Nanobody variants against a DUF2336 domain-containing protein

A helical histidine, set beside a patch of valine, isoleucine and tyrosine, was the landmark of this site on a DUF2336 domain-containing protein from Alphaproteobacteria. The site was mostly helix, bordered by a loop carrying glutamates, and the binder was a 118-residue nanobody. Every structure and verdict here came from computation, and none from measurement.

Target sequence: MLLGDLIARFDDEAVASETLLRLGDLRLVAAMRAGAEETGLTLGAYARVIIRHYADTAPDDEWTQLMGLLSRAEDPGAACLMRAFAYTLAEEPKEAR

Starting nanobody: EVQLVESGGGVVQPGGSLRLSCAASGFTISWYSMAWYRQAAGIERELIASIFRSGLTIYVDSVKGRFTISRDNSENTMYLQMNSLRAEDTGLYYCARREGGFAPYTYWGQGTLVTVSS

Structure prediction before any mutation:
Amino acid sequence: MLLGDLIARFDDEAVASETLLRLGDLRLVAAMRAGAEETGLTLGAYARVIIRHYADTAPDDEWTQLMGLLSRAEDPGAACLMRAFAYTLAEEPKEAR
Amino acid sequence: EVQLVESGGGVVQPGGSLRLSCAASGFTISWYSMAWYRQAAGIERELIASIFRSGLTIYVDSVKGRFTISRDNSENTMYLQMNSLRAEDTGLYYCARREGGFAPYTYWGQGTLVTVSS
Repeated sequence: MLLGDLIARFDDEAVASETLLRLGDLRLVAAMRAGAEETGLTLGAYARVIIRHYADTAPDDEWTQLMGLLSRAEDPGAACLMRAFAYTLAEEPKEAR
Repeated sequence: EVQLVESGGGVVQPGGSLRLSCAASGFTISWYSMAWYRQAAGIERELIASIFRSGLTIYVDSVKGRFTISRDNSENTMYLQMNSLRAEDTGLYYCARREGGFAPYTYWGQGTLVTVSS
């Protein structure tokens, strides 16, 4: 599944919301909703901006990690979305490993 | 100790430009999401632009196309380039940092005043 195909899911707000909830990370969903609201974007628009950014700017080592994740994933589309969102939303935690 | 110091505010005519700076110390700016907020008199602070650790920038509609958020990692400084300024852009401008992508903004500067007078 190509990132372009995944981005299309976020054109419909109901589909966008359902897609995010199925990822199963409620902290991610809350952060996505809060960010969209704060910026005045719909949830779908906010997600599309993030996914497009990931596709356009991810470096080679990020692509290598993504390919490894997809090779192991039961649902490669969901794994790809989770990685794209984590890539953009990640911070330097004090206890990162 | 985390510190954020804004500068570059001033008085400008409508249609003019200003560039605000947010000098950071006590942390590396490229490791955190940061943002610019503004506060007009009698109103709560409002987000105007954010820049994520990844480099993604997002703007509210009222400034999109006119303002540009950026950072210079070698100077550990975040910038806000403001073009085509309008009277409604008048306010106190703050830079902010948060601990993580899911955390609220908890580190703030003192603010720099921008006045757009007709």

Residues are numbered sequentially along each chain, not by an antibody scheme. In the starting model, the binder's CDR2 lay across the helices: S54 hydrogen-bonded to target H53, L56 rested against target V49, I50, H53 and T88, and F52 and I58 covered neighboring surface. Binder R53 formed a salt bridge with target E92, which CDR1 also touched. From CDR3, F102 met target R27, L28, A31 and L89, while the binder's framework residues Y37, L47 and V60 faced target E38 and T39.

Variant 1. L56Y+F102I made a far poorer predicted binder than the starting design. It put a large phenol in CDR2 where leucine had fitted against target V49, I50, H53 and T88, and took away the CDR3 ring that had met target R27, L28, A31 and L89. The nanobody could not be placed reliably, so there were no new contacts to inspect, and the loss could not be assigned to either mutation.

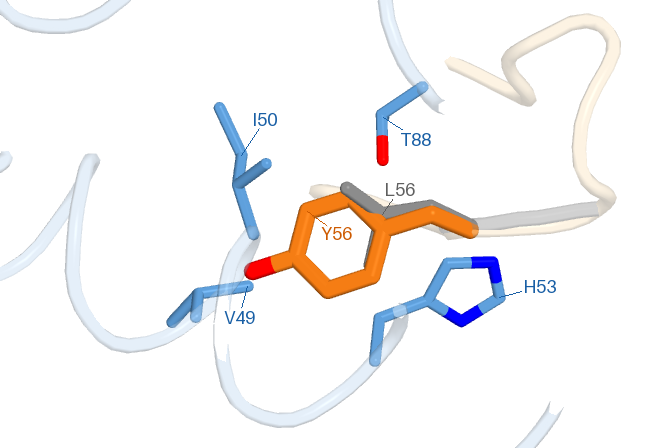
L56Y laid onto the earlier design's pose, with the old side chain gray, the new one orange, and target V49, I50, H53 and T88 blue. These views use one predicted model apiece and draw its polar contacts as dashes; the text follows the consensus of the predictions, so the two can differ.

Variant 2. With E99I+F102Y, computed binding stayed about level, and the starting design was kept. In CDR3, E99 had only grazed target E91, and isoleucine found no lasting partner. Y102 held on to target L28, A31 and L89, though not R27. Both mutations seemed tolerated, unless opposite effects cancelled.

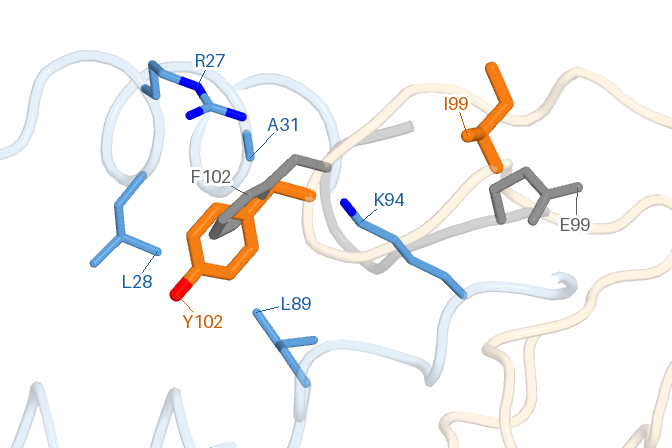
E99I+F102Y, with target R27, L28, A31, L89 and K94.

Variant 3. S54V+F102Y outperformed the start in silico by a wide margin and became the best design so far. In CDR2, valine gave up serine's hydrogen bond to target H53 and nestled against H53, Y87 and T88, while Y102 kept the phenylalanine's partners. Binder R53 gained a hydrogen bond to the backbone of target Y87, and binder L47 reached target T39. Binder L56 left target T88 but bonded through its backbone to H53. A small hydrophobic group plausibly suited the histidine and tyrosine rings, although this comparison did not separate the mutations.

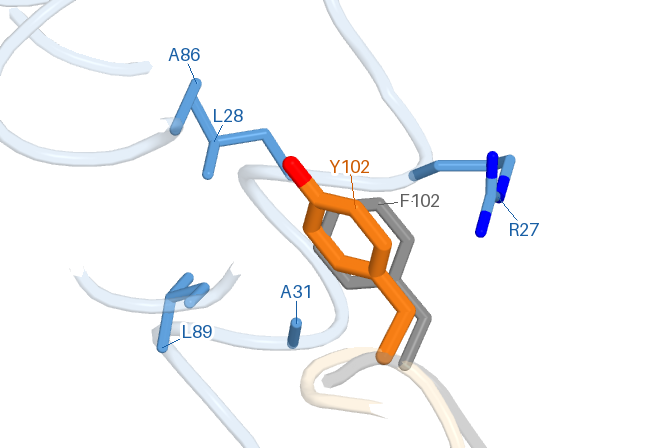
F102Y, with target R27, L28, A31, A86 and L89.

Variant 4. Adding G55Y sent computed binding sharply down. This CDR2 position only brushed target H53 before and after, and binder V54 even gained a backbone hydrogen bond to that histidine, so the contacts did not explain the fall. Glycine can adopt backbone angles that other residues resist, and the loop may have needed that freedom.

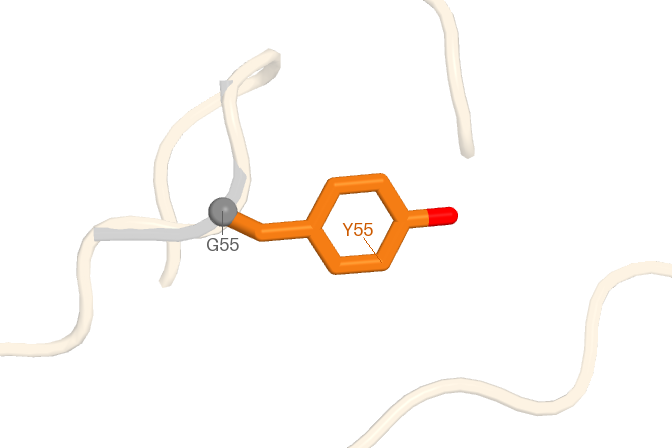
G55Y, with no target residue near enough to be drawn.

Variant 5. W31N was about as good a predicted binder as the best design so far, and was not retained. The CDR1 tryptophan had leaned on target A96 in that design, whereas asparagine lay against target E92. The backbone of binder G100 also gained a hydrogen bond to target E91. A large ring appeared dispensable at this edge of the site.

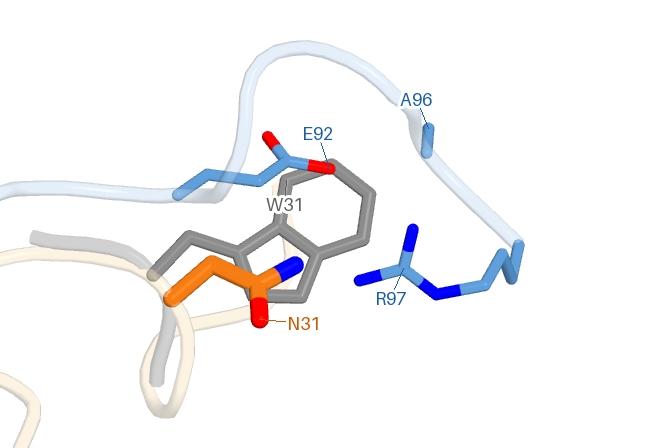
W31N, with target E92, A96 and R97.

Variant 6. L56A underperformed heavily in silico. Alanine kept the backbone hydrogen bond and contact with target H53 but could not reach V49 or I50, and binder Y102 lost touch with target L28. The likely cost was leaving uncovered a hydrophobic patch of helix that leucine had been long enough to bury.

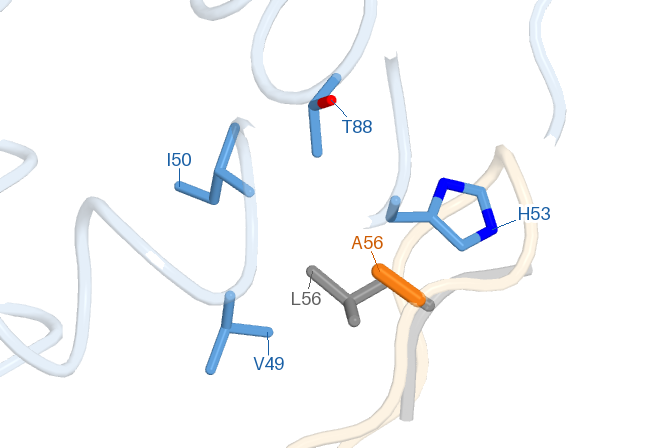
L56A, with target V49, I50, H53 and T88.

Variant 7. Computed binding went down with Y102L. Leucine still met target A31 and L89 but lost the tyrosine's contacts with R27 and L28. Hydrophobic character alone seemed insufficient at this CDR3 position, where a broad aromatic ring could span more of the helical surface.

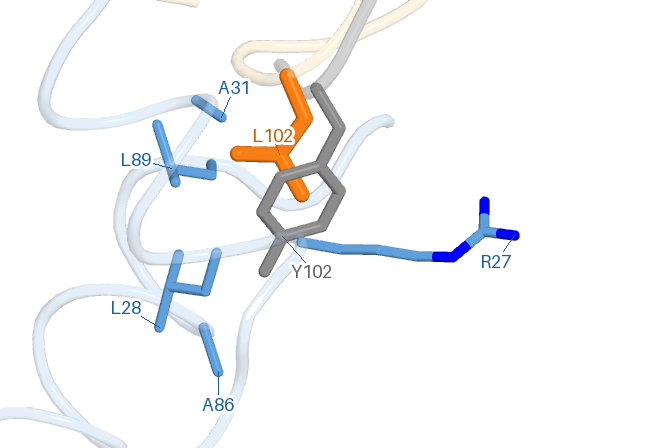
Y102L, with target R27, L28, A31, A86 and L89.

Variant 8. G100S gave a better predicted binder and joined S54V+F102Y in the best design so far. The CDR3 glycine had scarcely reached target E91, while serine sat against it. The small side chain may have filled a gap beside the target's acidic loop or made CDR3 less flexible; no new hydrogen bond appeared.

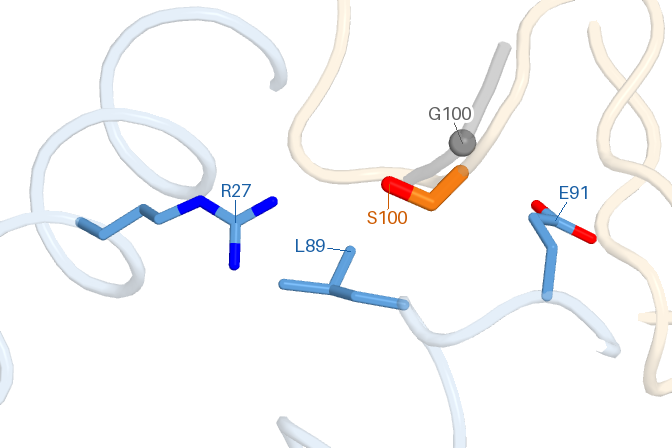
G100S, with target R27, L89 and E91.

Variant 9. Y105D underperformed the new best design in silico. The CDR3 tyrosine had lightly touched target E38, and aspartate made no stable contact. Binder R98 gained a salt bridge to target E38, but binder W31 left target E92 and binder R53 lost its hydrogen bond to the backbone of target Y87. Removing the ring may have disturbed the loop, or the added acid may have been unwelcome near E38.

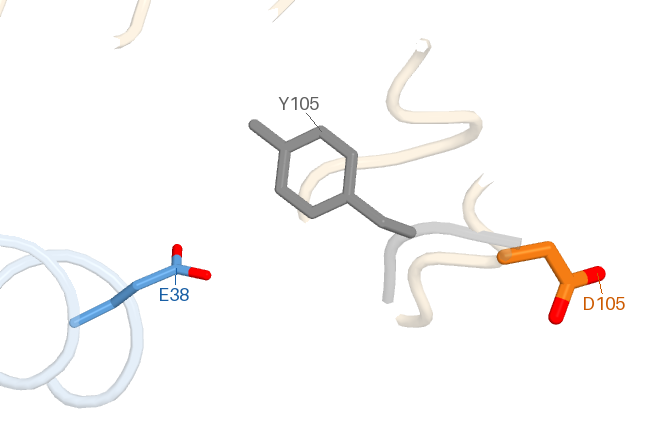
Y105D, with target E38.

Variant 10. E99R lowered computed binding. Replacing a glutamate near target E91 with a positive residue might look attractive, yet the arginine formed no salt bridge or other persistent contact. Binder S100 came away from target E91, and backbone hydrogen bonds were lost from binder G101 to target L89 and from binder L56 to target H53. The long cationic side chain probably shifted CDR3 without offering anything in return.

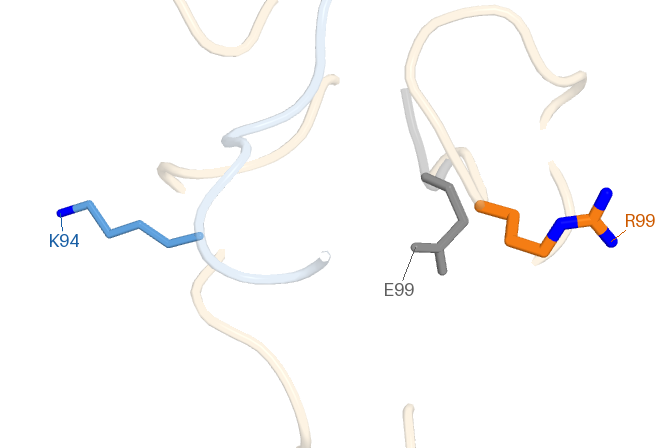
E99R, with target K94.

Variant 11. L56Y on its own produced a much poorer predicted binder. Leucine had fitted against target V49, I50 and H53, but with tyrosine no dependable arrangement of the complex emerged. The rigid, polar-tipped ring was presumably too bulky for that spot. This mutation could therefore have been enough to account for variant 1, though that did not show F102I to be harmless.

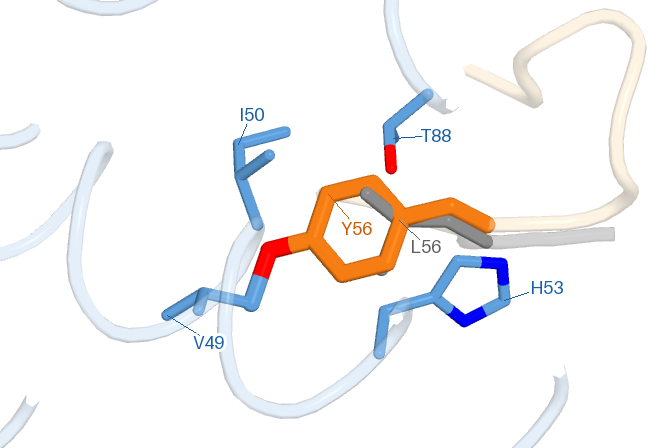
L56Y, with target V49, I50, H53 and T88.

Variant 12. After V54L, computed binding fell. Valine had touched target H53, Y87 and T88 together, whereas leucine kept only Y87. New contacts from binder R53 to target A90 and binder Y102 to target E91 did not compensate, and binder W31 lost target E92. The niche apparently suited a compact side chain branching close to the backbone more than a longer one of similar chemistry.

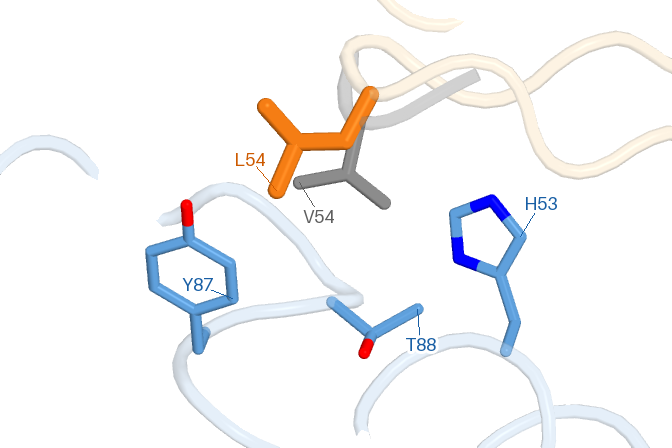
V54L, with target H53, Y87 and T88.

Variant 13. S33Y was a poorer predicted binder than the best design so far. The CDR1 serine had no regular partner on the target, and tyrosine merely skimmed E38. Binder R98 formed a salt bridge with target E38, while binder S100 lost its contact with target E91. The ring may have crowded the adjacent CDR3 while adding little interface of its own.

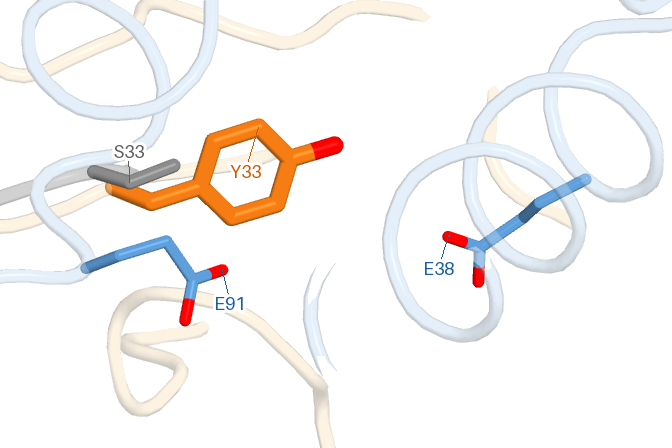
S33Y, with target E38 and E91.

Variant 14. R98S caused a steep drop in computed binding. Neither arginine nor serine at this CDR3 position held a steady contact with the target, yet the backbone-to-backbone hydrogen bond between binder G101 and target L89 disappeared. This suggested that R98 supported the shape of its loop, a role that direct target contacts would not reveal.

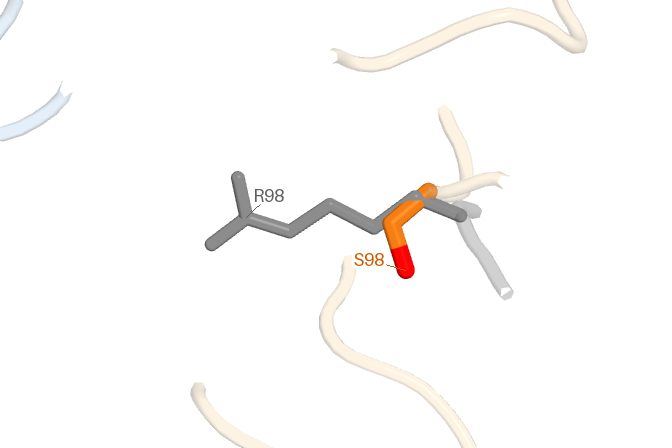
R98S, with no target residue close enough to appear.

Variant 15. W31D+L56Y fell far short of the best design so far in silico. Binder W31 had rested on target E92 and R97, and binder L56 on target V49, I50 and H53, but the variant yielded no trustworthy placement for comparison. Since L56Y alone had done the same, the result said little about aspartate in CDR1.

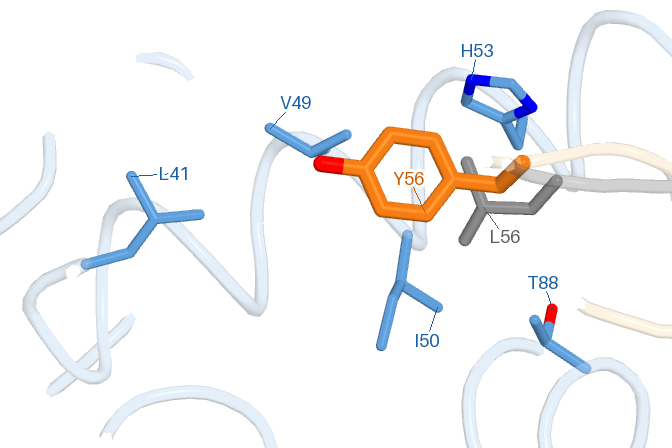
L56Y, with target L41, V49, I50, H53 and T88.

Variant 16. V54S, a return to the starting residue, made a poorer predicted binder. Serine hydrogen-bonded to target H53 through both side chain and backbone and still touched Y87, but lacked valine's close fit against H53 and T88. Binder L56 regained target T88 and lost its backbone bond to H53. This isolated a benefit of valine and implied that nonpolar fit was worth more here than serine's hydrogen bonds, which must compete with water.

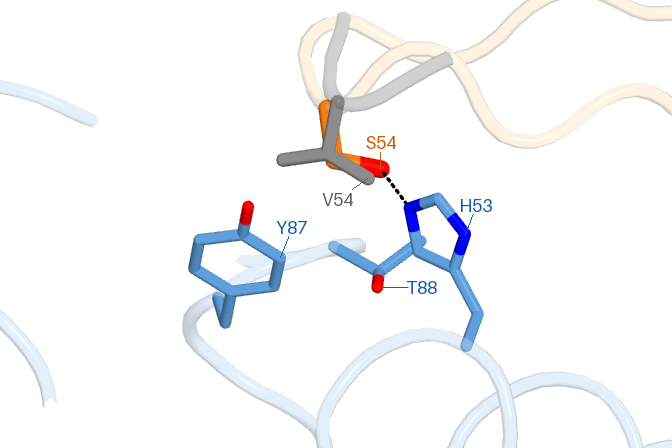
V54S, with target H53, Y87 and T88.

Variant 17. Computed binding went down a long way with V54S+L56F. Phenylalanine contacted target V49, I50, H53 and T88 but lacked the backbone bond to H53. Serine lay against target Y87 and T88, bonding to the latter's backbone. Binder R53 lost its bond to target Y87, binder L47 left target T39, and CDR1 contacts shifted toward target P93 and E95. The loss exceeded that from V54S alone, suggesting that the ring at position 56 pushed CDR2 out of its preferred seat.

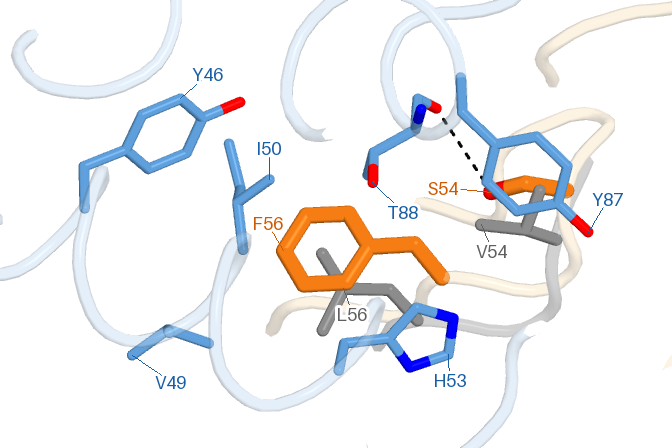
V54S+L56F, with target Y46, V49, I50, H53, Y87 and T88.

Variant 18. S33D outperformed the best design so far in silico and was carried forward. Like the serine before it, the CDR1 aspartate had no consistent target contact, and the only change elsewhere was that binder F52 no longer touched target L89. The contacts left the gain unexplained, though an effect on the nanobody's own loops was possible.

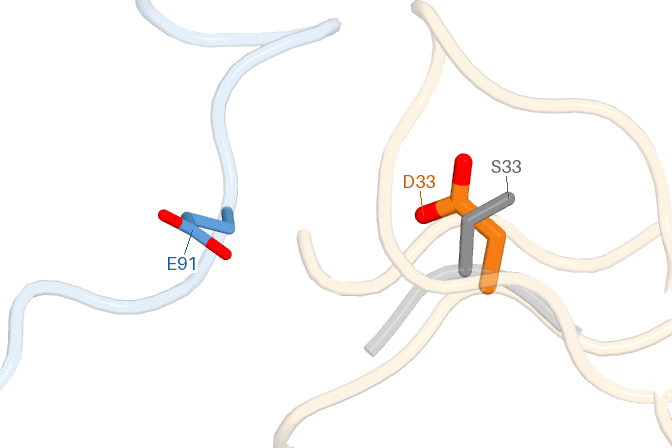
S33D, with target E91.

Variant 19. W31N+V54S reduced computed binding relative to the design carrying S33D. Asparagine only grazed target P93, where tryptophan had covered E92 and R97. Serine again replaced valine's nonpolar contacts with hydrogen bonds to target H53. Binder R53 lost its bond to the backbone of target Y87, while binder Y102 picked up target L28. The single mutations in variants 5 and 16 pointed to V54S as the likelier cause.

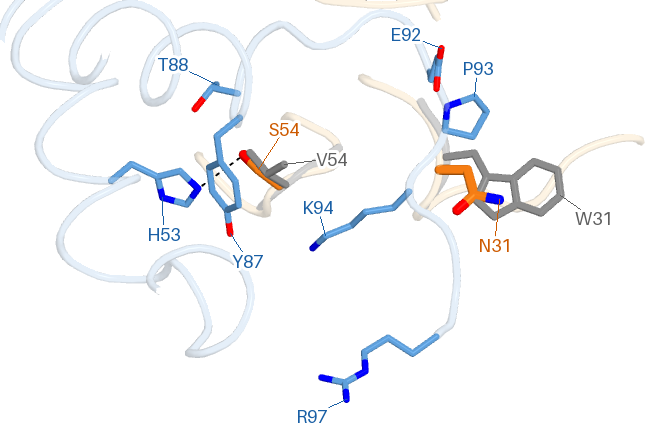
W31N+V54S, with target H53, Y87, T88, E92, P93, K94 and R97.

The best design overall was variant 18, which carried S33D+S54V+G100S+F102Y. It was a far better predicted binder than the start, and its interface was modelled with confidence.

Final nanobody: EVQLVESGGGVVQPGGSLRLSCAASGFTISWYDMAWYRQAAGIERELIASIFRVGLTIYVDSVKGRFTISRDNSENTMYLQMNSLRAEDTGLYYCARRESGYAPYTYWGQGTLVTVSS

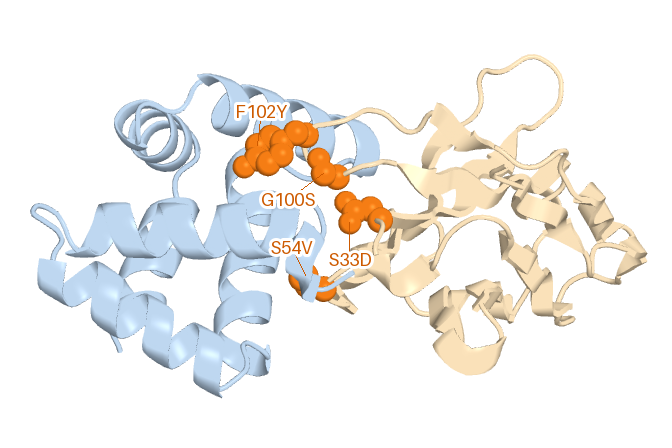
The whole final complex, with the target pale blue, the binder pale orange, and the side chains that differ from the start as orange spheres.

The predictions favored a closely fitted CDR2 around target H53. At binder position 54 that meant compact valine against target H53, Y87 and T88, in preference to serine or leucine. At position 56 it meant leucine over target V49 and I50, with alanine apparently too short and aromatic rings apparently too bulky. Glycine between them was much preferred to tyrosine. Binder R53 tied this loop to target E92 and the backbone of Y87 and A90. Binder F52 and I58 added helix contacts, and framework Y37, L47 and V60 covered target E38 and T39, but these supporting residues were never varied.

In CDR3, the predictions favored an aromatic ring at position 102 against target R27, A31 and L89, although tyrosine was never compared with phenylalanine in isolation. They also favored serine at 100 beside target E91, arginine at 98, tyrosine over aspartate at 105, and a loop shape that preserved the backbone bond from binder G101 to target L89. In CDR1, position 31 tolerated asparagine, and position 33 did best with aspartate for reasons the contacts did not show. The mutations to avoid were added bulk at binder positions 33 and 54 to 56, trimming of L56 or Y102, removal of R98 because it looked idle, and arginine at 99 merely because an acidic target residue lay nearby.